The binder covers a mostly helical surface of its target, a four helix bundle protein from the Parcubacteria group, where leucine, isoleucine and valine side chains lie among charged and polar ones. All structures and outcomes described here come from computation, and none has been measured.

The target's sequence is: MNEFRFLEWSVYRDAKLVVKEIHGIIEHFPQKFKYSLGDQISRSSISIVLNIAEGSGKYSDHELNRYFNISLGSVNETVAALDLAKDNSLILEDQFNDLLGKLVSISKQLGGFKKKIAAD

The starting design, a 79-residue minibinder, is: QKLESLDFRAAQEALAFLIINDFGFIDEDKKKKAIKIIEKLSDDKEVIEELKKLSPKEFLRFLMDKFFKDDFKDFFKSQ

This is the structural model for those sequences.
Amino acid sequence: MNEFRFLEWSVYRDAKLVVKEIHGIIEHFPQKFKYSLGDQISRSSISIVLNIAEGSGKYSDHELNRYFNISLGSVNETVAALDLAKDNSLILEDQFNDLLGKLVSISKQLGGFKKKIAAD
Amino acid sequence: QKLESLDFRAAQEALAFLIINDFGFIDEDKKKKAIKIIEKLSDDKEVIEELKKLSPKEFLRFLMDKFFKDDFKDFFKSQ
């Protein structure tokens, strides 16, 4: 149904899985970081998903694209915060690289979606 | 109004729960579980009562709107 069309989008499913993985990782942060850097990572990753969903409900491709741009910004924020977590030994380099690959895939999917909308 | 006083961390944690549990199929059970998360992080009984009155779709819409409104405040608190 058009009301919830984002449910069928691979980028939405992929973003949800990243939020789940991040939430599990933050659960194990020391208290010093859980409510600071952890909270920041959580918020930016949630923003990825919510902006995809919000954009899907818009009637115009222009408004949809605006929310996808916000989601892309949130992907960048999430990568930067995860890099800081790595630098603080809160996650292993392998964990960072795994999440980075997933976030890059989401970024490419959002970019591809935007190009499809602009061509149409 | 009463709903606007909801703590932003409580809203954020409720949203994380809903996202992880597929909020696209929001129902009364998921709403009730999300409200229990809010109750652990906020003791504002008036807000809790108002949240219970919302339909599942209204509840989700409210949380999303609150997240978008309060995002800037959370950024400053995280510094």

The binder meets this surface with helix 1, the loop after it, and helix 4. Each candidate is made by changing the template, meaning the best binder design so far.

Does D71→M improve the fit to the target? No, predicted binding is about the same, and the template stays. The aspartate in helix 4 forms a salt bridge with target R43, whereas methionine only grazes target S47 and N51. A new contact between binder A16 and target I46 may offset the loss.

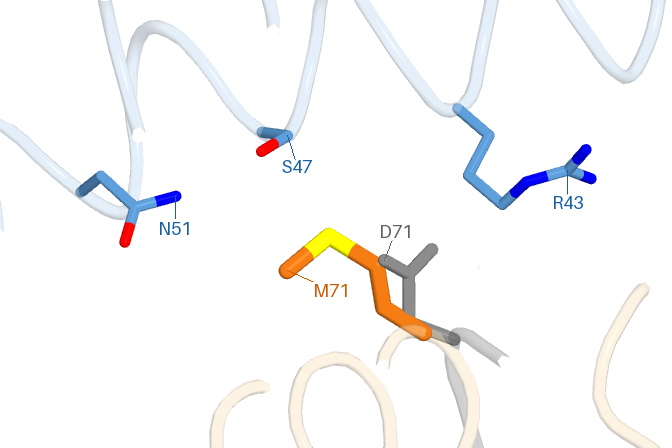
D71→M near target R43, S47 and N51, with the old side chain gray, the new one orange and target residues blue. Here and below, any dashes link polar atoms that lie close in one sampled model; the discussion ignores those that don't recur across predictions.

Does K53→G weaken or strengthen the binder's grip? Neither, the modelled grip is essentially unchanged, and the change is not kept. This helix 3 position has no lasting contact with the target as either lysine or glycine.

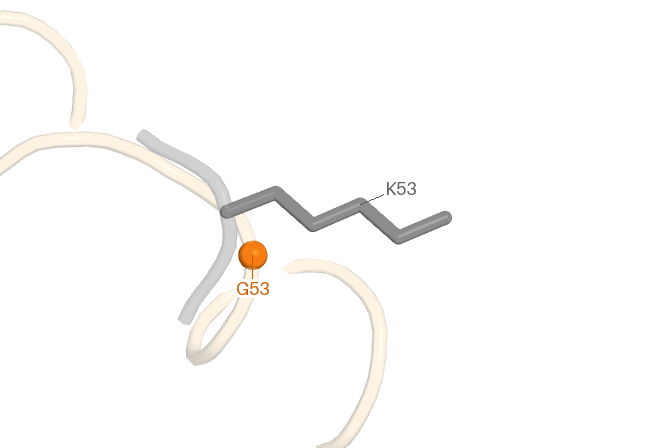
K53→G, with no target residue close enough to be drawn.

Does a candidate with F23→M and F75→K retain, exceed or fall short of the template's predicted binding? It exceeds it and becomes the template. In the loop, methionine keeps phenylalanine's contacts with target Y12 and L50 but gives up target F6 and V49. In helix 4, lysine replaces a phenylalanine that had no steady partner and forms a salt bridge with target E77. That charge pair is a plausible source of the gain, though neither change is tested alone.

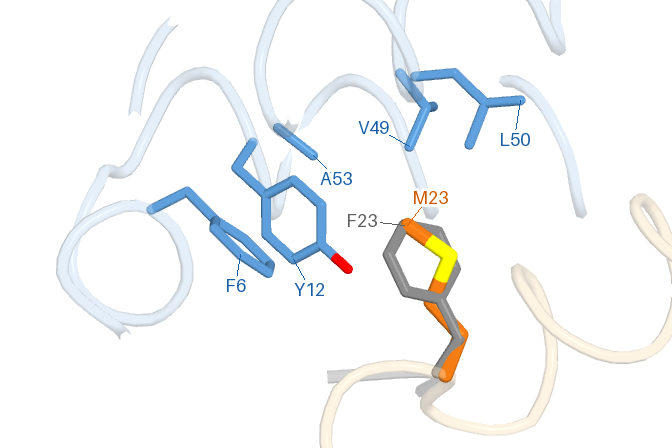
F23→M beside target F6, Y12, V49 and L50.

With F68→H, would the binder hold the target more firmly? No, less firmly in the prediction, so the template stands. Phenylalanine in helix 4 lies against target L50, N51 and E54, and histidine loses the last of these. The more polar ring probably makes a poorer neighbor for the target's leucine, and a new hydrogen bond from binder Q12 to target D39 does not make up the difference.

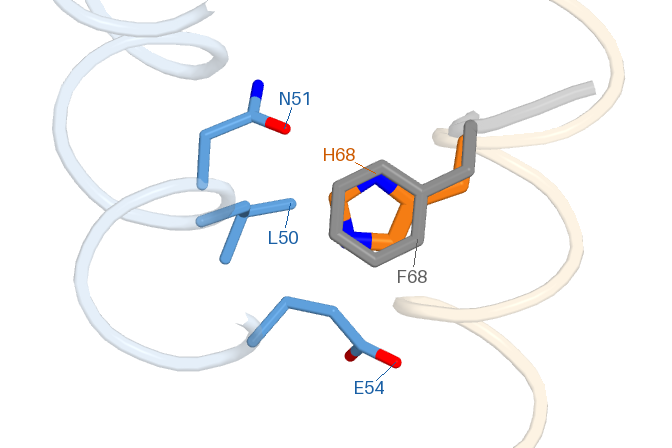
F68→H beside target L50, N51 and E54.

Does R61→L improve complementarity at the interface? No, predicted binding worsens, and arginine stays. From helix 4 it forms a salt bridge with target E54, while the shorter, uncharged leucine finds no stable partner. Binder F25 also slips off target L7, but the lost charge pair is the more direct explanation.

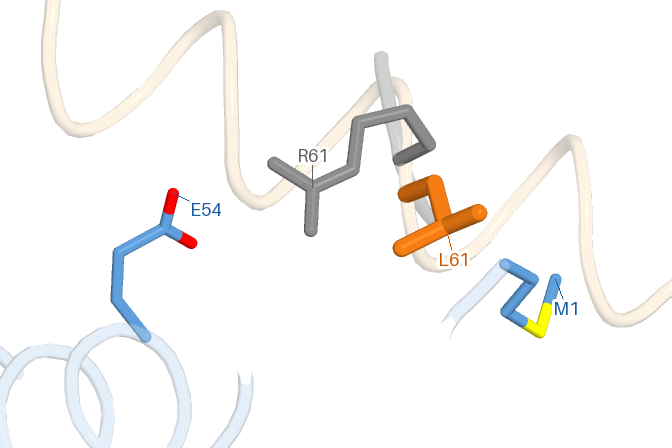
R61→L with target M1 and E54.

Do R9→L and Q12→Y together weaken or strengthen the grip? They weaken the modelled grip greatly and are discarded. In helix 1, arginine rests on target Y35 and pairs with target D39, which leucine merely brushes. Glutamine touches target R43 and hydrogen bonds to the backbone of target D39; tyrosine bonds to the backbone of target R43 instead and also reaches target I46. Binder F67 loses contact with both R43 and I46, while binder F76 meets that arginine. The tyrosine may be crowding helix 4, but the effects of the two changes cannot be separated.

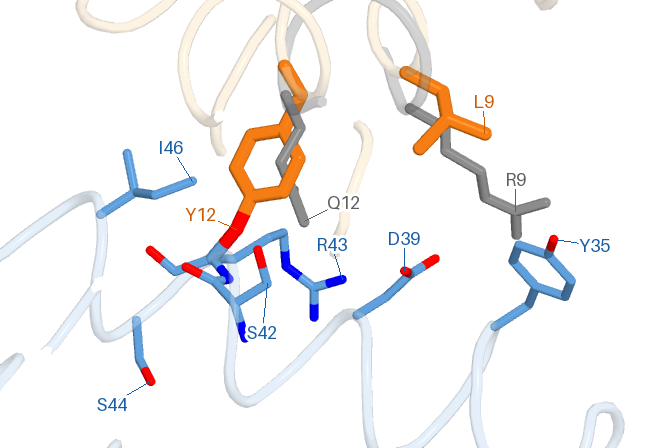
R9→L and Q12→Y among target Y35, D39, R43 and I46.

Does the M64→Q candidate match, surpass or fall short of the template? It falls short in predicted binding and is set aside. Methionine in helix 4 sits against target L50, which glutamine hardly reaches. The two side chains are similar in length, suggesting that nonpolar character is what counts here.

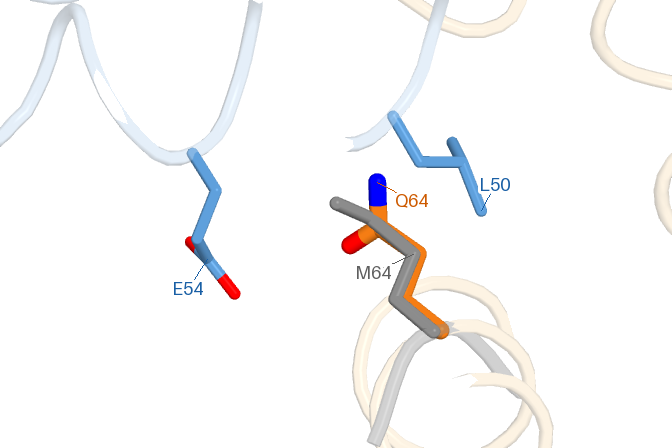
M64→Q near target L50 and E54.

Given F68→L, would the binder hold on more firmly? Yes, it is predicted to, and this candidate becomes the template. Leucine stays against target L50 and E54 while letting go of target N51. Elsewhere, binder I19 leaves target L50, and binder D65 comes near the like-charged target E54, so the contacts do not explain the gain. Taken with the histidine result, it suggests that a compact nonpolar side chain fits this spot better than either ring.

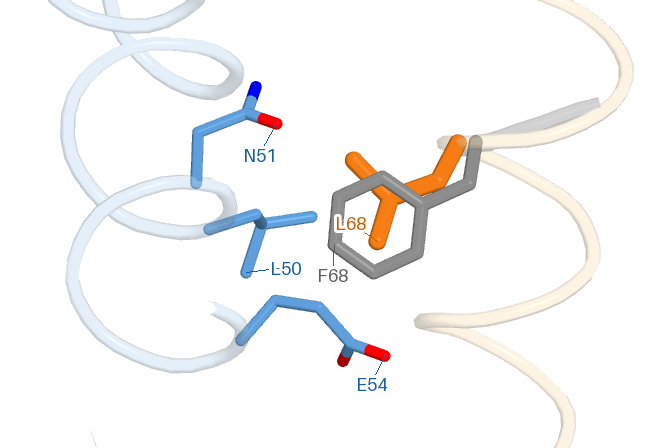
F68→L beside target L50, N51 and E54.

Do I19→V and F25→D make the surfaces more complementary? No, computed binding worsens, and neither is kept. Isoleucine in helix 1 spans target K16, V19, I46 and V49, but the smaller valine reaches only the target's valines. In the loop, aspartate gives up phenylalanine's contact with target L7. Either loss of nonpolar contact could contribute.

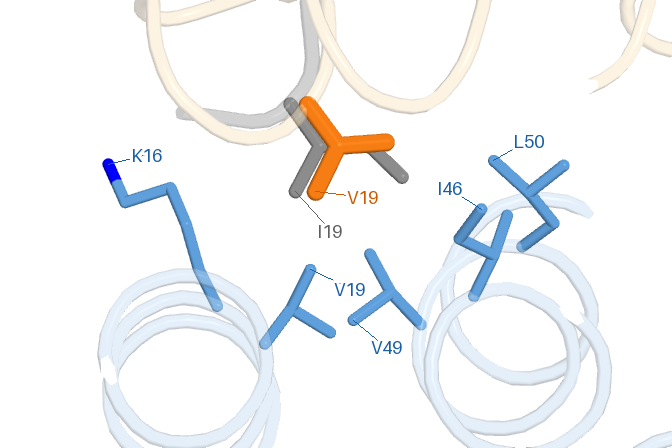
I19→V among target K16, V19, I46 and V49.

Is the grip weaker or stronger with Q12→F and F25→S? It is predicted to be far weaker, so the template remains. Phenylalanine at position 12 lies against target S42, R43 and I46, but cannot make the hydrogen bonds that glutamine now forms with target S42 and the backbone of target D39. Serine at position 25 loses target L7. Neighbors shift too: binder R9 leaves target Y35, and binder I19 trades target K16 and V49 for L50, which suggests that helix 1 is seated differently.

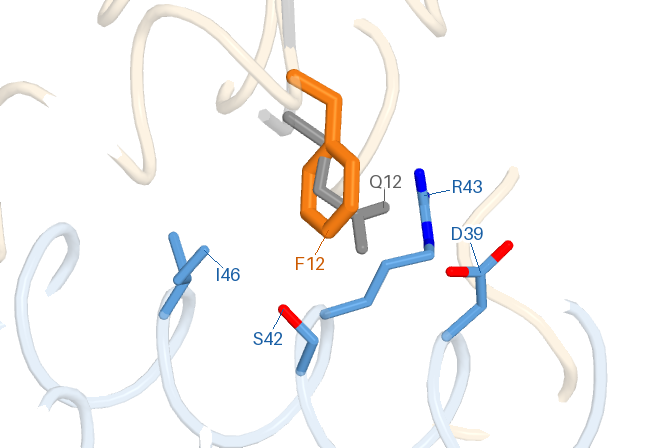
Q12→F among target D39, S42, R43 and I46.

On the present template, does D71→M retain, exceed or fall short of the predicted binding? It falls short and is dropped. Methionine now rests against target R43 and S47, again at the expense of the salt bridge to that arginine. The same change makes little difference in the starting design, so its cost appears to depend on the rest of the interface.

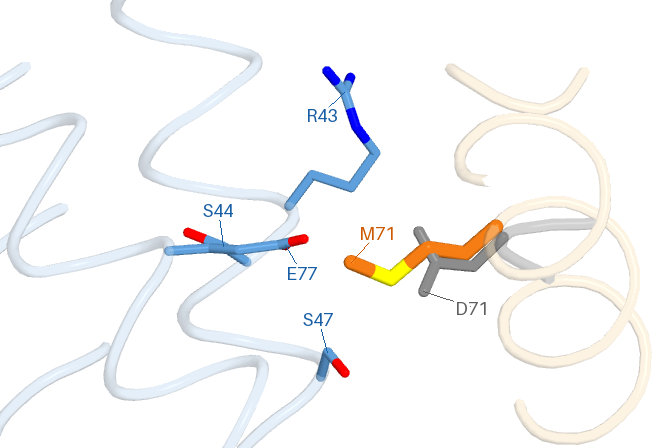
D71→M with target R43, S44, S47 and E77.

Would D71→H give the binder a firmer hold? No, the expected hold is looser, and aspartate stays. Histidine touches target R43 without forming a salt bridge, and binder D74 loses its own bridge to that arginine. Leaving the positive charge without these acidic partners probably accounts for the decline.

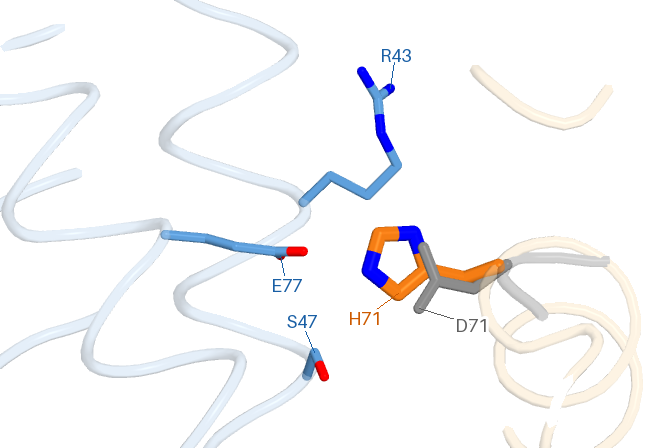
D71→H with target R43, S47 and E77.

Do M64→L and F67→D improve the fit at the interface? No, predicted binding becomes far worse, and both are discarded. In the template's helix 4, M64 touches target L50, and F67 stretches across target R43, I46, S47 and L50. The candidate cannot be placed reliably on the target, so its contacts are unknown. Putting a charge on a largely nonpolar patch is a likely cause, although the leucine may share the blame.

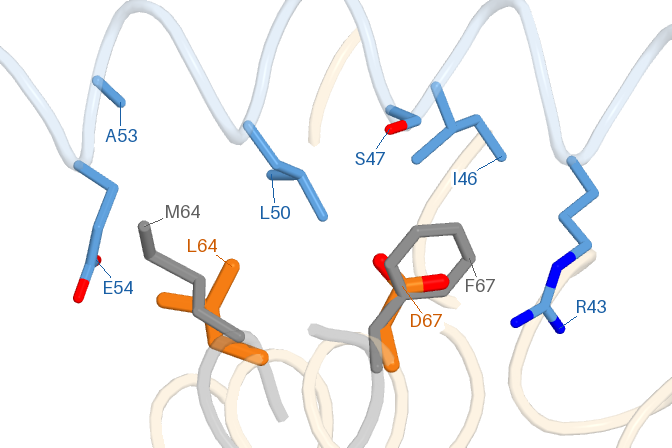
M64→L and F67→D with target R43, I46, S47 and L50.

Does F8→D loosen or tighten the grip? Neither, the computed grip is about the same, and the template is unchanged. Phenylalanine in helix 1 leans on target R43, while aspartate makes no lasting contact despite its opposite charge. Binder D71 swaps its salt bridge with target R43 for a hydrogen bond to target S47, and binder L15 and I19 pick up target I46 and L50, respectively. These gains and losses may cancel.

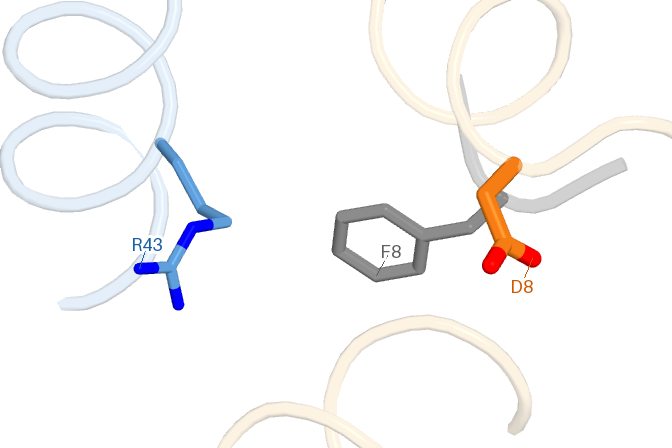
F8→D near target R43.

Does the Q12→L candidate equal, exceed or trail the template? It trails in predicted binding and is not kept. Leucine touches target R43 and I46 but forfeits the hydrogen bonds to target S42 and the D39 backbone. With position 12 now changed alone, the likely lesson is that these particular bonds are worth more than added nonpolar contact, which also fits the tyrosine and phenylalanine candidates.

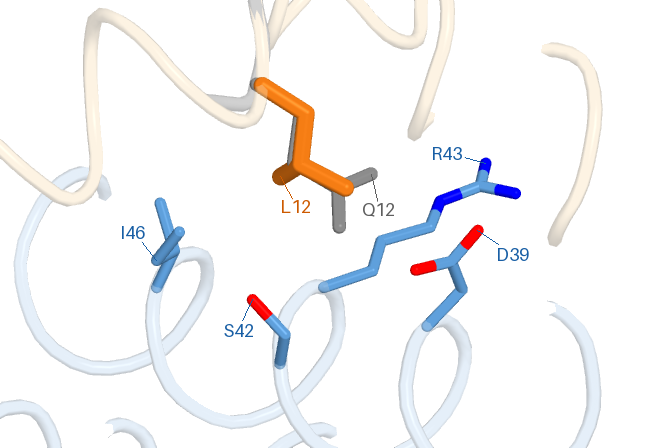
Q12→L among target D39, S42, R43 and I46.

With F25→K, would the binder cling more firmly? No, about as firmly as before in the prediction, so the template stays. Lysine gives up the loop's contact with target L7 at no evident cost. That hints that the changes at positions 19 and 12 matter more in the earlier pairs, though aspartate and serine at position 25 need not behave like lysine.

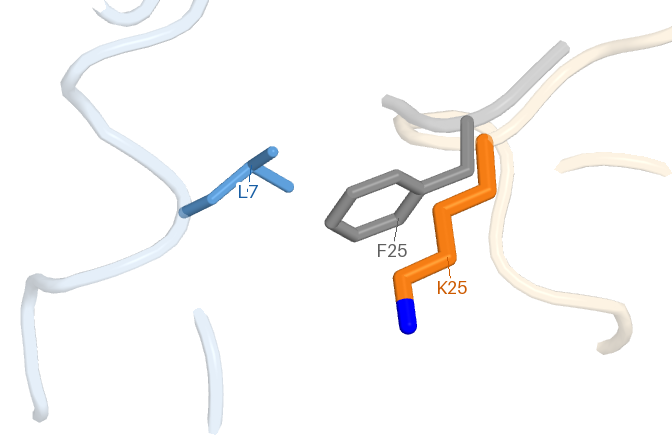
F25→K near target L7.

Does G24→E improve complementarity with the target? Yes, predicted binding improves, and the candidate becomes the template. The loop glycine only skims target F4 and L7. Glutamate lies along target L7 and Y12, hydrogen bonds to that tyrosine and forms a salt bridge with target K16. Its nonpolar stem and charged tip seem well matched to this mixed patch.

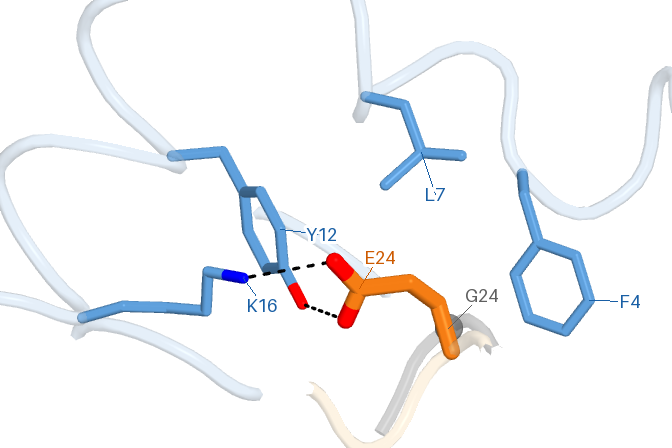
G24→E among target F4, L7, Y12 and K16.

That candidate is the best design overall, carrying F23→M, G24→E, F68→L and F75→K. Its predicted binding is far better than the starting design's, and its interface is modelled with confidence.

Its sequence is: QKLESLDFRAAQEALAFLIINDMEFIDEDKKKKAIKIIEKLSDDKEVIEELKKLSPKEFLRFLMDKFLKDDFKDKFKSQ

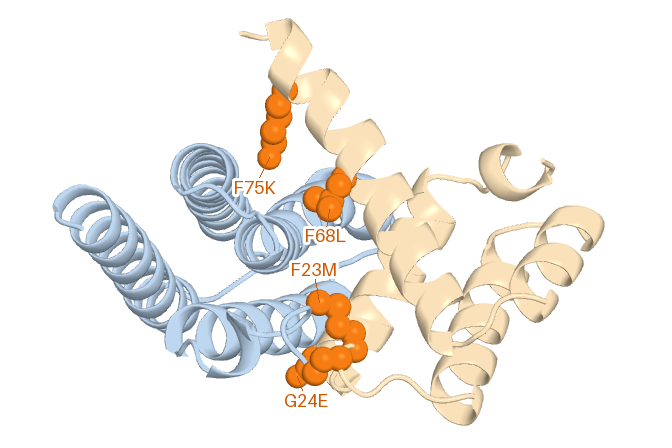
The whole final complex, with the target pale blue, the binder pale orange and the side chains that differ from the start as orange spheres.

What, then, does this target want from a binder? The predictions favor nonpolar cover over target I46, V49 and L50, supplied by binder I19, M23, M64, F67 and L68, with leucine preferred to either ring tried at position 68. Around that center they favor matched charges: binder R9, R61 and K75 facing target D39, E54 and E77, respectively, binder D22 and E24 facing target K16, and binder D71 and D74 facing target R43. Among these pairs, single changes support binder E24, R61 and, depending on the template, D71. The predictions also favor glutamine at binder position 12, hydrogen bonded to target S42 and the D39 backbone.

Binder positions 8, 25 and 53 each tolerate the change tried there alone. The predictions argue against polar replacements at binder positions 64 and 68, hydrophobic ones at 12, and removing the charge at 61. On the less certain evidence of paired changes, they also argue against shortening I19, stripping the charge from R9 or putting an acid in place of F67 on the binder.